The target is a PqqD family protein from Bacillaceae.

Target sequence: MYKPSRQVKVSTLYGDIILLNTGTGEYLSFNETGQLFWQAIISTKNEEDALQFLVERIDASIDTLKASFYNFRENLIKADLIEKI

Starting minibinder: SNNGKVSADSIEDLKNPMSPKKNVRKVEDELRRLLKIIEETKDLYEKRRALKKALIILELKLMIAKDEKEAKRLRASIKKLEKKLKEVEEEIAQ

Computed backbone of the complex, before any changes:
Amino acid sequence: MYKPSRQVKVSTLYGDIILLNTGTGEYLSFNETGQLFWQAIISTKNEEDALQFLVERIDASIDTLKASFYNFRENLIKADLIEKI
Amino acid sequence: SNNGKVSADSIEDLKNPMSPKKNVRKVEDELRRLLKIIEETKDLYEKRRALKKALIILELKLMIAKDEKEAKRLRASIKKLEKKLKEVEEEIAQ
Repeated sequence: MYKPSRQVKVSTLYGDIILLNTGTGEYLSFNETGQLFWQAIISTKNEEDALQFLVERIDASIDTLKASFYNFRENLIKADLIEKI
Repeated sequence: SNNGKVSADSIEDLKNPMSPKKNVRKVEDELRRLLKIIEETKDLYEKRRALKKALIILELKLMIAKDEKEAKRLRASIKKLEKKLKEVEEEIAQ
């Protein structure tokens, strides 16, 4: 569905996901939900599979999940941290 | 039980899936901050967390090291902090 942008390096050391934007020298971390959202974006081939991934792992209403996930994804796109495959 | 799902504690996390205190930070400033914590803290759990974060940053810097001199310096720093992390984990396990 998406991949990390070219200038972004990703670490999963010690089970946490941390991004380094090598263009700005800035890093970003996620809370537990954000790590699942990141995994859904990077690891699935389409939005339906991403939402199924999240429904299986997060105890929340589907409408709340969708809204939060879409906002999260848009923020990453705006920050040039992910790009469409 | 909740079958391995993220619990109700994540309602605030759903609203702010990026860490509330994460924000974008300069990696060099964060490393300096973490190294100061490692040196000064009396809290073994805080020290362990700071060591792990510092090691993540050093790994990221190693991925983008410009030459072998920088890479060697980073590997040496990583070895030092890995040793400290092992010592802290042993103290916690006592």

Every structure and outcome described here was computed, not measured.

## Design 1: Leu55 and Ile64

With phenylalanine in place of Leu55 and leucine in place of Ile64, both in the binder's third helix, the modelled interface improved. Position 55 still lay against target Tyr14, while position 64 kept target Thr22 and traded Lys9 for Leu20, a natural hydrophobic partner. Elsewhere, binder Ser19 gained hydrogen bonds to target Ser29, and binder Glu30 lost contact with target Tyr27. Neither swap could be credited alone. This design became the template, the base for further swaps.

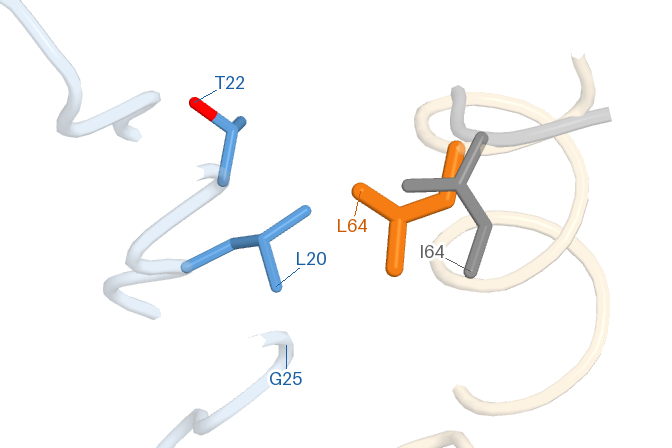
Leucine (orange) in place of Ile64 (gray, overlaid on the new pose), with target Leu20, Thr22 and Gly25 in blue. In every panel, a dashed line is a polar contact in that particular model; the discussion ignores those that don't recur across predictions.

## Design 2: Pro17

Tryptophan in place of the binder's Pro17 was predicted to be strongly deleterious. This loop proline had nestled against target Phe37 and Phe72, its backbone hydrogen-bonded to that of target Asn31. The variant could not be placed reliably on the target, perhaps because a site suited to proline's compact ring had no room for an indole.

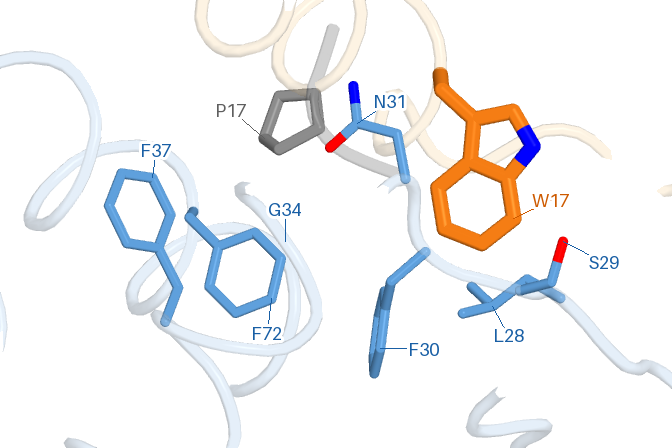
Tryptophan in place of Pro17, overlaid on the template's pose near target Asn31, Phe37 and Phe72.

## Design 3: Glu59

Computed binding went up with histidine in place of Glu59, in the binder's third helix. Both side chains touched target Leu13, and neighbouring binder Leu60 now reached target Ile18. A largely uncharged ring may suit this hydrophobic patch better than a carboxylate, which is costly to shield from water. His59 joined the template.

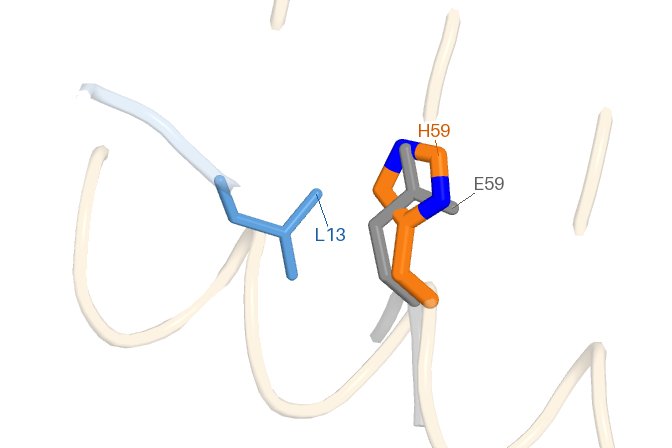
Histidine in place of Glu59, beside target Leu13.

## Design 4: Asp9

Glutamate in place of Asp9, in the binder's first helix, left predicted binding essentially unchanged. Neither residue made lasting contact with the target, so carrying the same charge on a longer side chain presumably mattered little. The template kept Asp9.

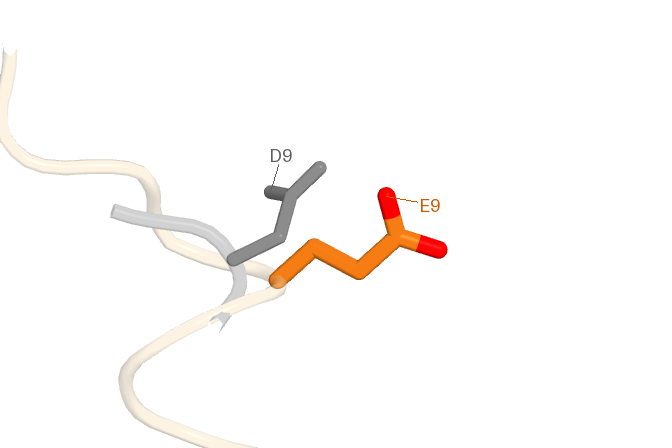
Glutamate in place of Asp9, with no target residue close enough to draw.

## Design 5: Ser1 and Met18

A binder with asparagine in place of Ser1 and tyrosine in place of Met18 was inferior by the score. Position 1 had no steady partner either way. Met18, in a loop, had settled among target Leu28, Phe30, Phe72 and Leu76; tyrosine lost Leu76 and hydrogen-bonded to target Asn75. The polar bond may have been poor compensation for hydrophobic packing, though the paired swaps left that uncertain. Both were dropped.

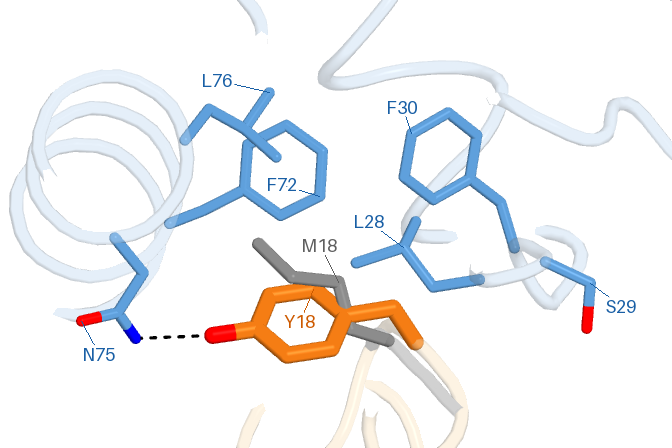
Tyrosine in place of Met18, among target Leu28, Phe30, Phe72, Asn75 and Leu76.

## Design 6: Pro17 and Leu60

With asparagine in place of Pro17 and isoleucine in place of Leu60 in the binder, the modelled interface deteriorated sharply. The swapped residues' own contacts did not explain this: position 17 retained target Asn31, Phe37 and Phe72, and position 60 retained target Ile18, Leu20 and Tyr27. Farther away, binder Leu14 lost its hydrogen bond to target Ser68, while binder Lys52 and Ile56 parted from target Tyr14 and Leu13, respectively. Losing proline's rigidity or adding a beta-branched residue to the third helix could have disturbed the fit.

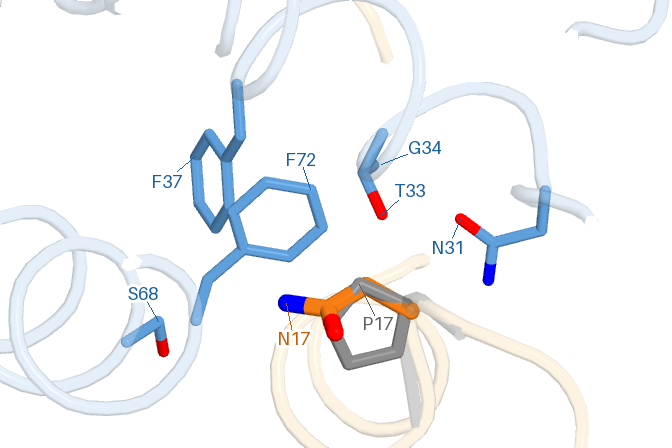
Asparagine in place of Pro17, near target Asn31, Phe37 and Phe72.

## Design 7: Lys5

Phenylalanine in place of Lys5, in the binder's opening loop, was predicted to be neutral. Lysine had run along target Glu56 through Asp59 and hydrogen-bonded to the backbone of target Val55. Phenylalanine touched only Asp59, and binder Val6 lost its backbone bond to that residue. These contacts apparently contributed little, but the template retained lysine.

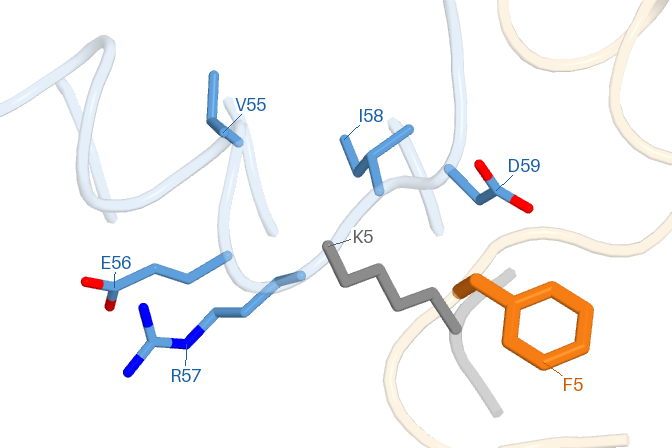
Phenylalanine in place of Lys5, alongside target Val55 through Asp59.

## Design 8: Asn23

Computed binding went down steeply with leucine in place of the binder's Asn23. The loop asparagine had rested against target Gly25 and hydrogen-bonded to the backbone of target Thr24. Leucine is similar in size, but its side chain cannot make that bond, which may be why no dependable binding arrangement emerged.

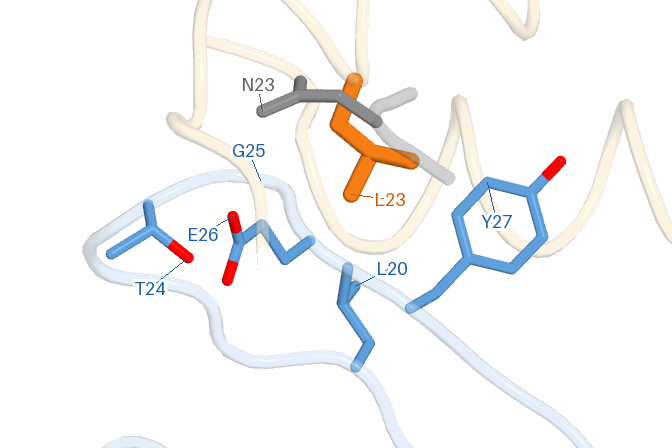
Leucine in place of Asn23, overlaid on the template's pose near target Thr24 and Gly25.

## Design 9: Leu64

Valine in place of the binder's Leu64 greatly reduced predicted binding. Leucine had reached target Leu20 and Thr22, whereas valine, a carbon shorter, found no consistent partner. Binder Ile56 regained target Tyr14, but binder Asn23 and Val24 came away from target Gly25, and the bond to target Thr24 vanished. Leucine's reach probably helped to seat the nearby binder loop as well.

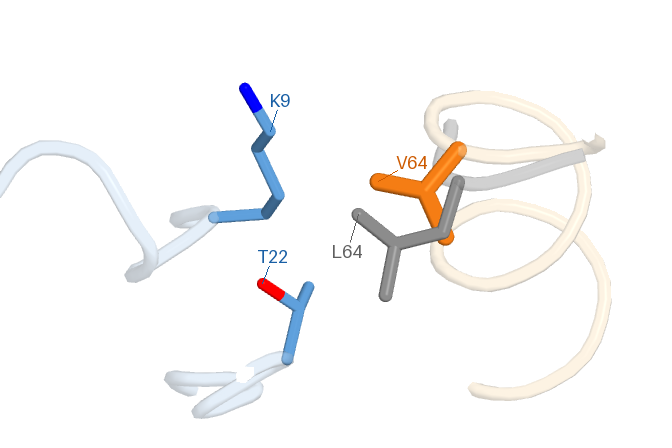
Valine in place of Leu64, with the old binder overlaid on the new pose near target Lys9 and Thr22.

## Design 10: Asp13

With asparagine in place of Asp13, in the binder's first helix, the design was level with the template by the score. The side-chain hydrogen bond to target Asn31 disappeared, while the backbone bond and packing survived. The negative charge and its bond therefore seemed dispensable, though the swap was not adopted.

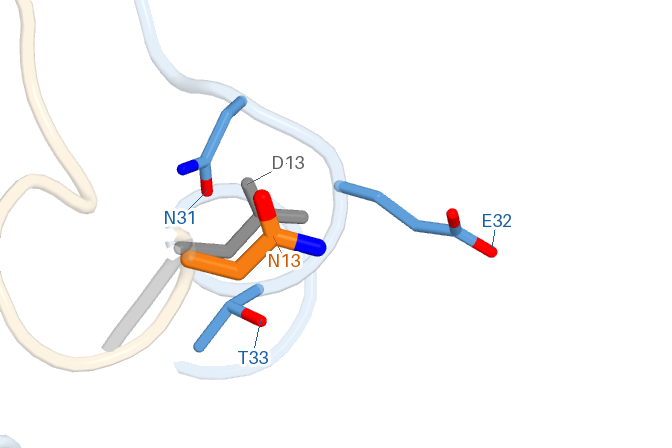
Asparagine in place of Asp13, beside target Asn31, Glu32 and Thr33.

## Design 11: Asn16 and Leu64

Glutamine in place of Asn16 and asparagine in place of Leu64 were together predicted to be highly deleterious, leaving the binder's placement uncertain. In the template, the loop backbone at position 16 had bonded to target Asn31, and Leu64 had covered target Leu20 and Thr22. A polar amide would plausibly fit poorly against Leu20, but the loop swap may also have contributed.

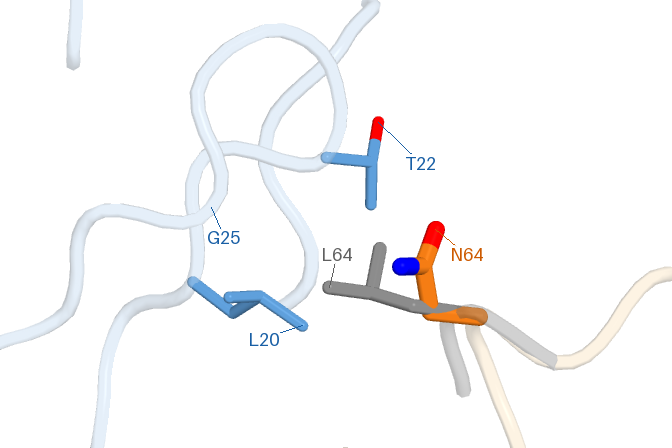
Asparagine in place of Leu64, overlaid on the template's pose near target Leu20, Thr22 and Gly25.

## Design 12: Met18

The modelled interface deteriorated with tryptophan in place of the binder's Met18. The indole kept methionine's partners and added target Asn75, while binder Ser19 and Lys21 gained contacts with target Ser29 and Leu28, respectively. However, binder Pro17 separated from target Phe37. Taken with the tyrosine design, this suggested that a slim, flexible chain fitted the hydrophobic site better than a bulky aromatic ring.

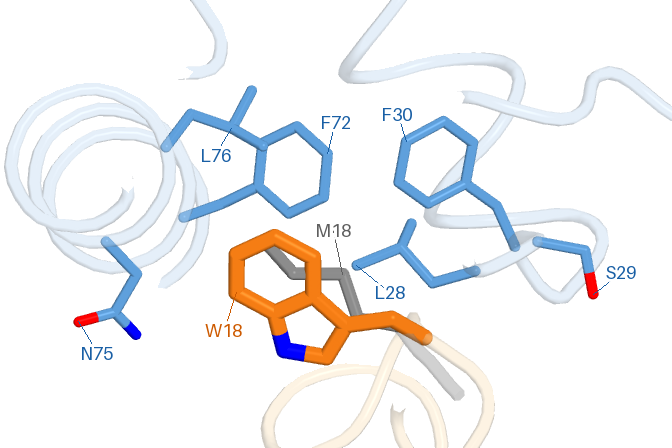
Tryptophan in place of Met18, among target Leu28, Phe30, Phe72, Asn75 and Leu76.

## Design 13: Lys21

Computed binding held steady with arginine in place of Lys21 in the binder's loop. Lysine had formed a salt bridge with target Glu26; arginine, though also positive, lay against target Leu28 and Ala79 instead. Either the new packing offset the loss or the salt bridge was worth little. Lys21 stayed in the template.

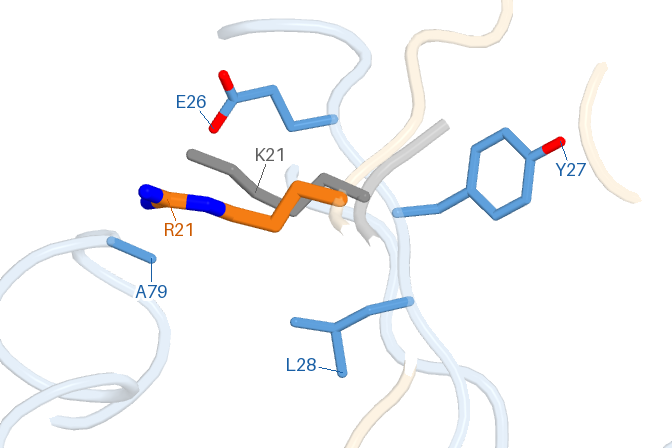
Arginine in place of Lys21, near target Glu26, Leu28 and Ala79.

## Design 14: Ser19 and Lys21

Aspartate in place of Ser19 and tyrosine in place of Lys21, both in that binder loop, reduced predicted binding. Aspartate preserved the backbone pairing with target Ser29, but its side chain bonded to that serine's side chain rather than its backbone. Tyrosine exchanged the salt bridge for contact with target Leu28 and Leu81. A more negative loop near target Glu26 may have been unfavorable, although neither swap was tested alone.

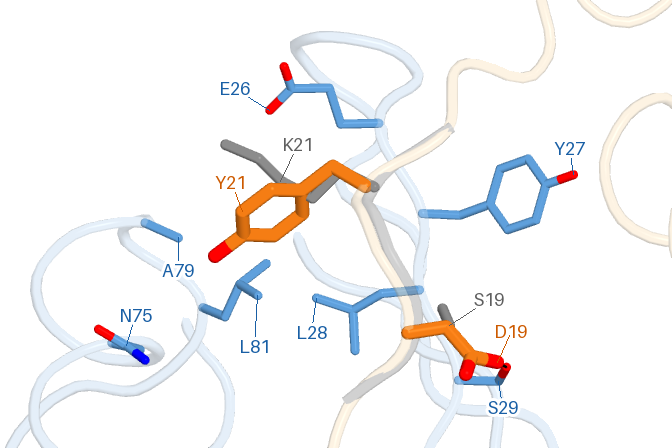
Aspartate in place of Ser19 and tyrosine in place of Lys21, near target Glu26, Leu28, Ser29 and Leu81.

## Design 15: Leu14

Asparagine in place of Leu14, in the binder's first helix, gave a design far inferior by the score. Leucine had leaned on target Thr33 and Ser68, with a hydrogen bond from its backbone to Ser68. The variant yielded no trustworthy model of the complex. Since asparagine offers the same backbone, leucine's nonpolar packing was probably what mattered, even against polar neighbours.

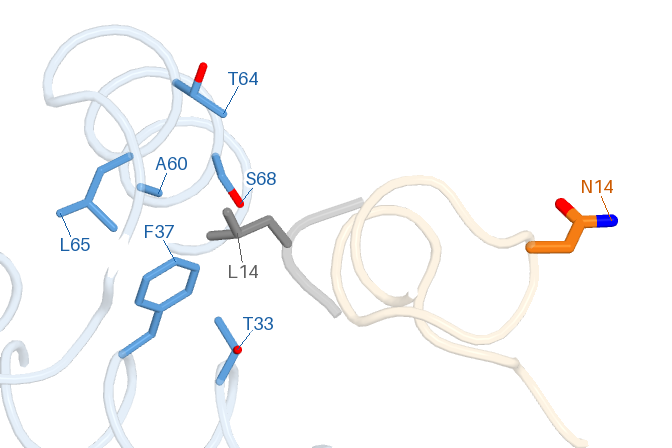
Asparagine in place of Leu14, overlaid on the template's pose near target Thr33, Phe37, Leu65 and Ser68.

## Design 16: Phe55

Leucine in place of Phe55, restoring the binder's original residue, improved predicted binding. Position 55 still touched target Tyr14, but binder His59 now packed against that tyrosine too, and both His59 and binder Glu82 hydrogen-bonded to it. Binder Val24 lost its packing against target Gly25. The smaller leucine may have made room for polar partners around the tyrosine, hinting that the first design's gain came from Leu64. This design became the template.

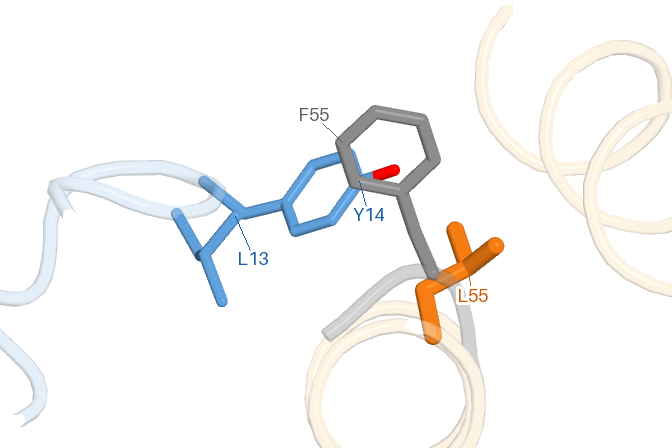
Leucine in place of Phe55, beside target Leu13 and Tyr14.

## Design 17: Ser7

Aspartate in place of Ser7, in the binder's opening loop, was predicted to be neutral. Neither side chain engaged the target consistently, so the added charge presumably had little to act on. Serine was retained.

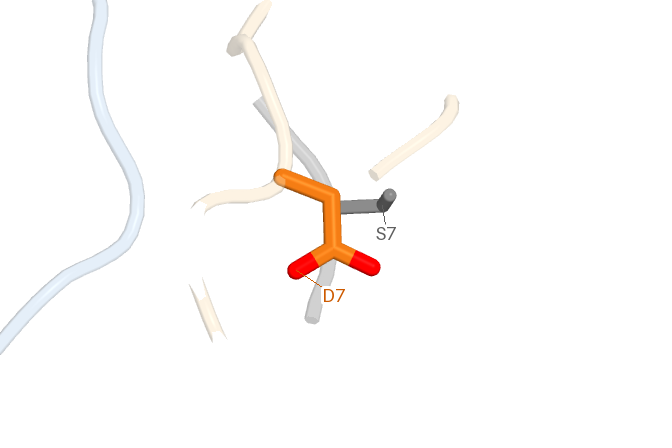
Aspartate in place of Ser7, with no target residue near enough to show.

## What the predictions favored

Design 16 was the best overall, with a confidently modelled interface and predicted binding far above that of the starting binder. It differed from the start only by histidine in place of Glu59 and leucine in place of Ile64.

Final sequence: SNNGKVSADSIEDLKNPMSPKKNVRKVEDELRRLLKIIEETKDLYEKRRALKKALIILHLKLMLAKDEKEAKRLRASIKKLEKKLKEVEEEIAQ

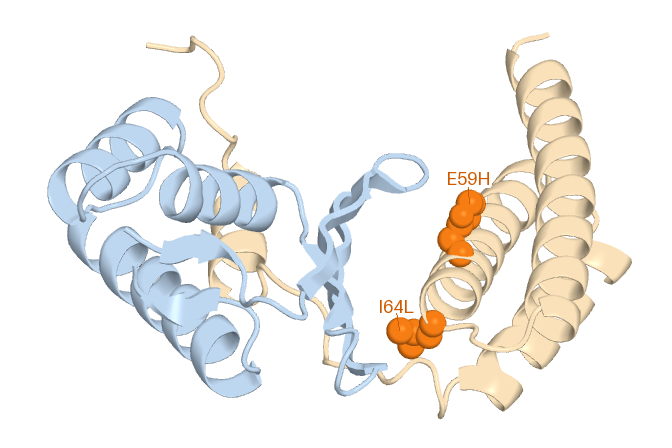
The final complex, with the target in pale blue, the binder in pale orange and the changed side chains, His59 and Leu64, as orange spheres.

The predictions favored a binder loop paired through backbone hydrogen bonds with target Gly25, Tyr27, Ser29 and Asn31. Its apparent anchors were a compact proline at binder position 17 against target Phe37 and Phe72, a flexible methionine at 18 in the adjoining hydrophobic site, and a hydrogen-bonding asparagine at 23. Just before the loop, a nonpolar leucine was preferred at 14.

On the binder's third helix, aliphatic residues at 56, 60 and 64 covered target Leu13, Ile18 and Leu20, with leucine favored at 64. Around target Tyr14, the preferred combination was leucine at binder position 55 and histidine at 59, supported by Glu82 from the fourth helix.

Swaps at binder positions 5, 7, 9 and 13, and arginine at 21, made little computed difference. The predictions argued against bulky aromatics at 17 or 18, a polar residue at 14, a nonpolar one at 23 and a shortened side chain at 64.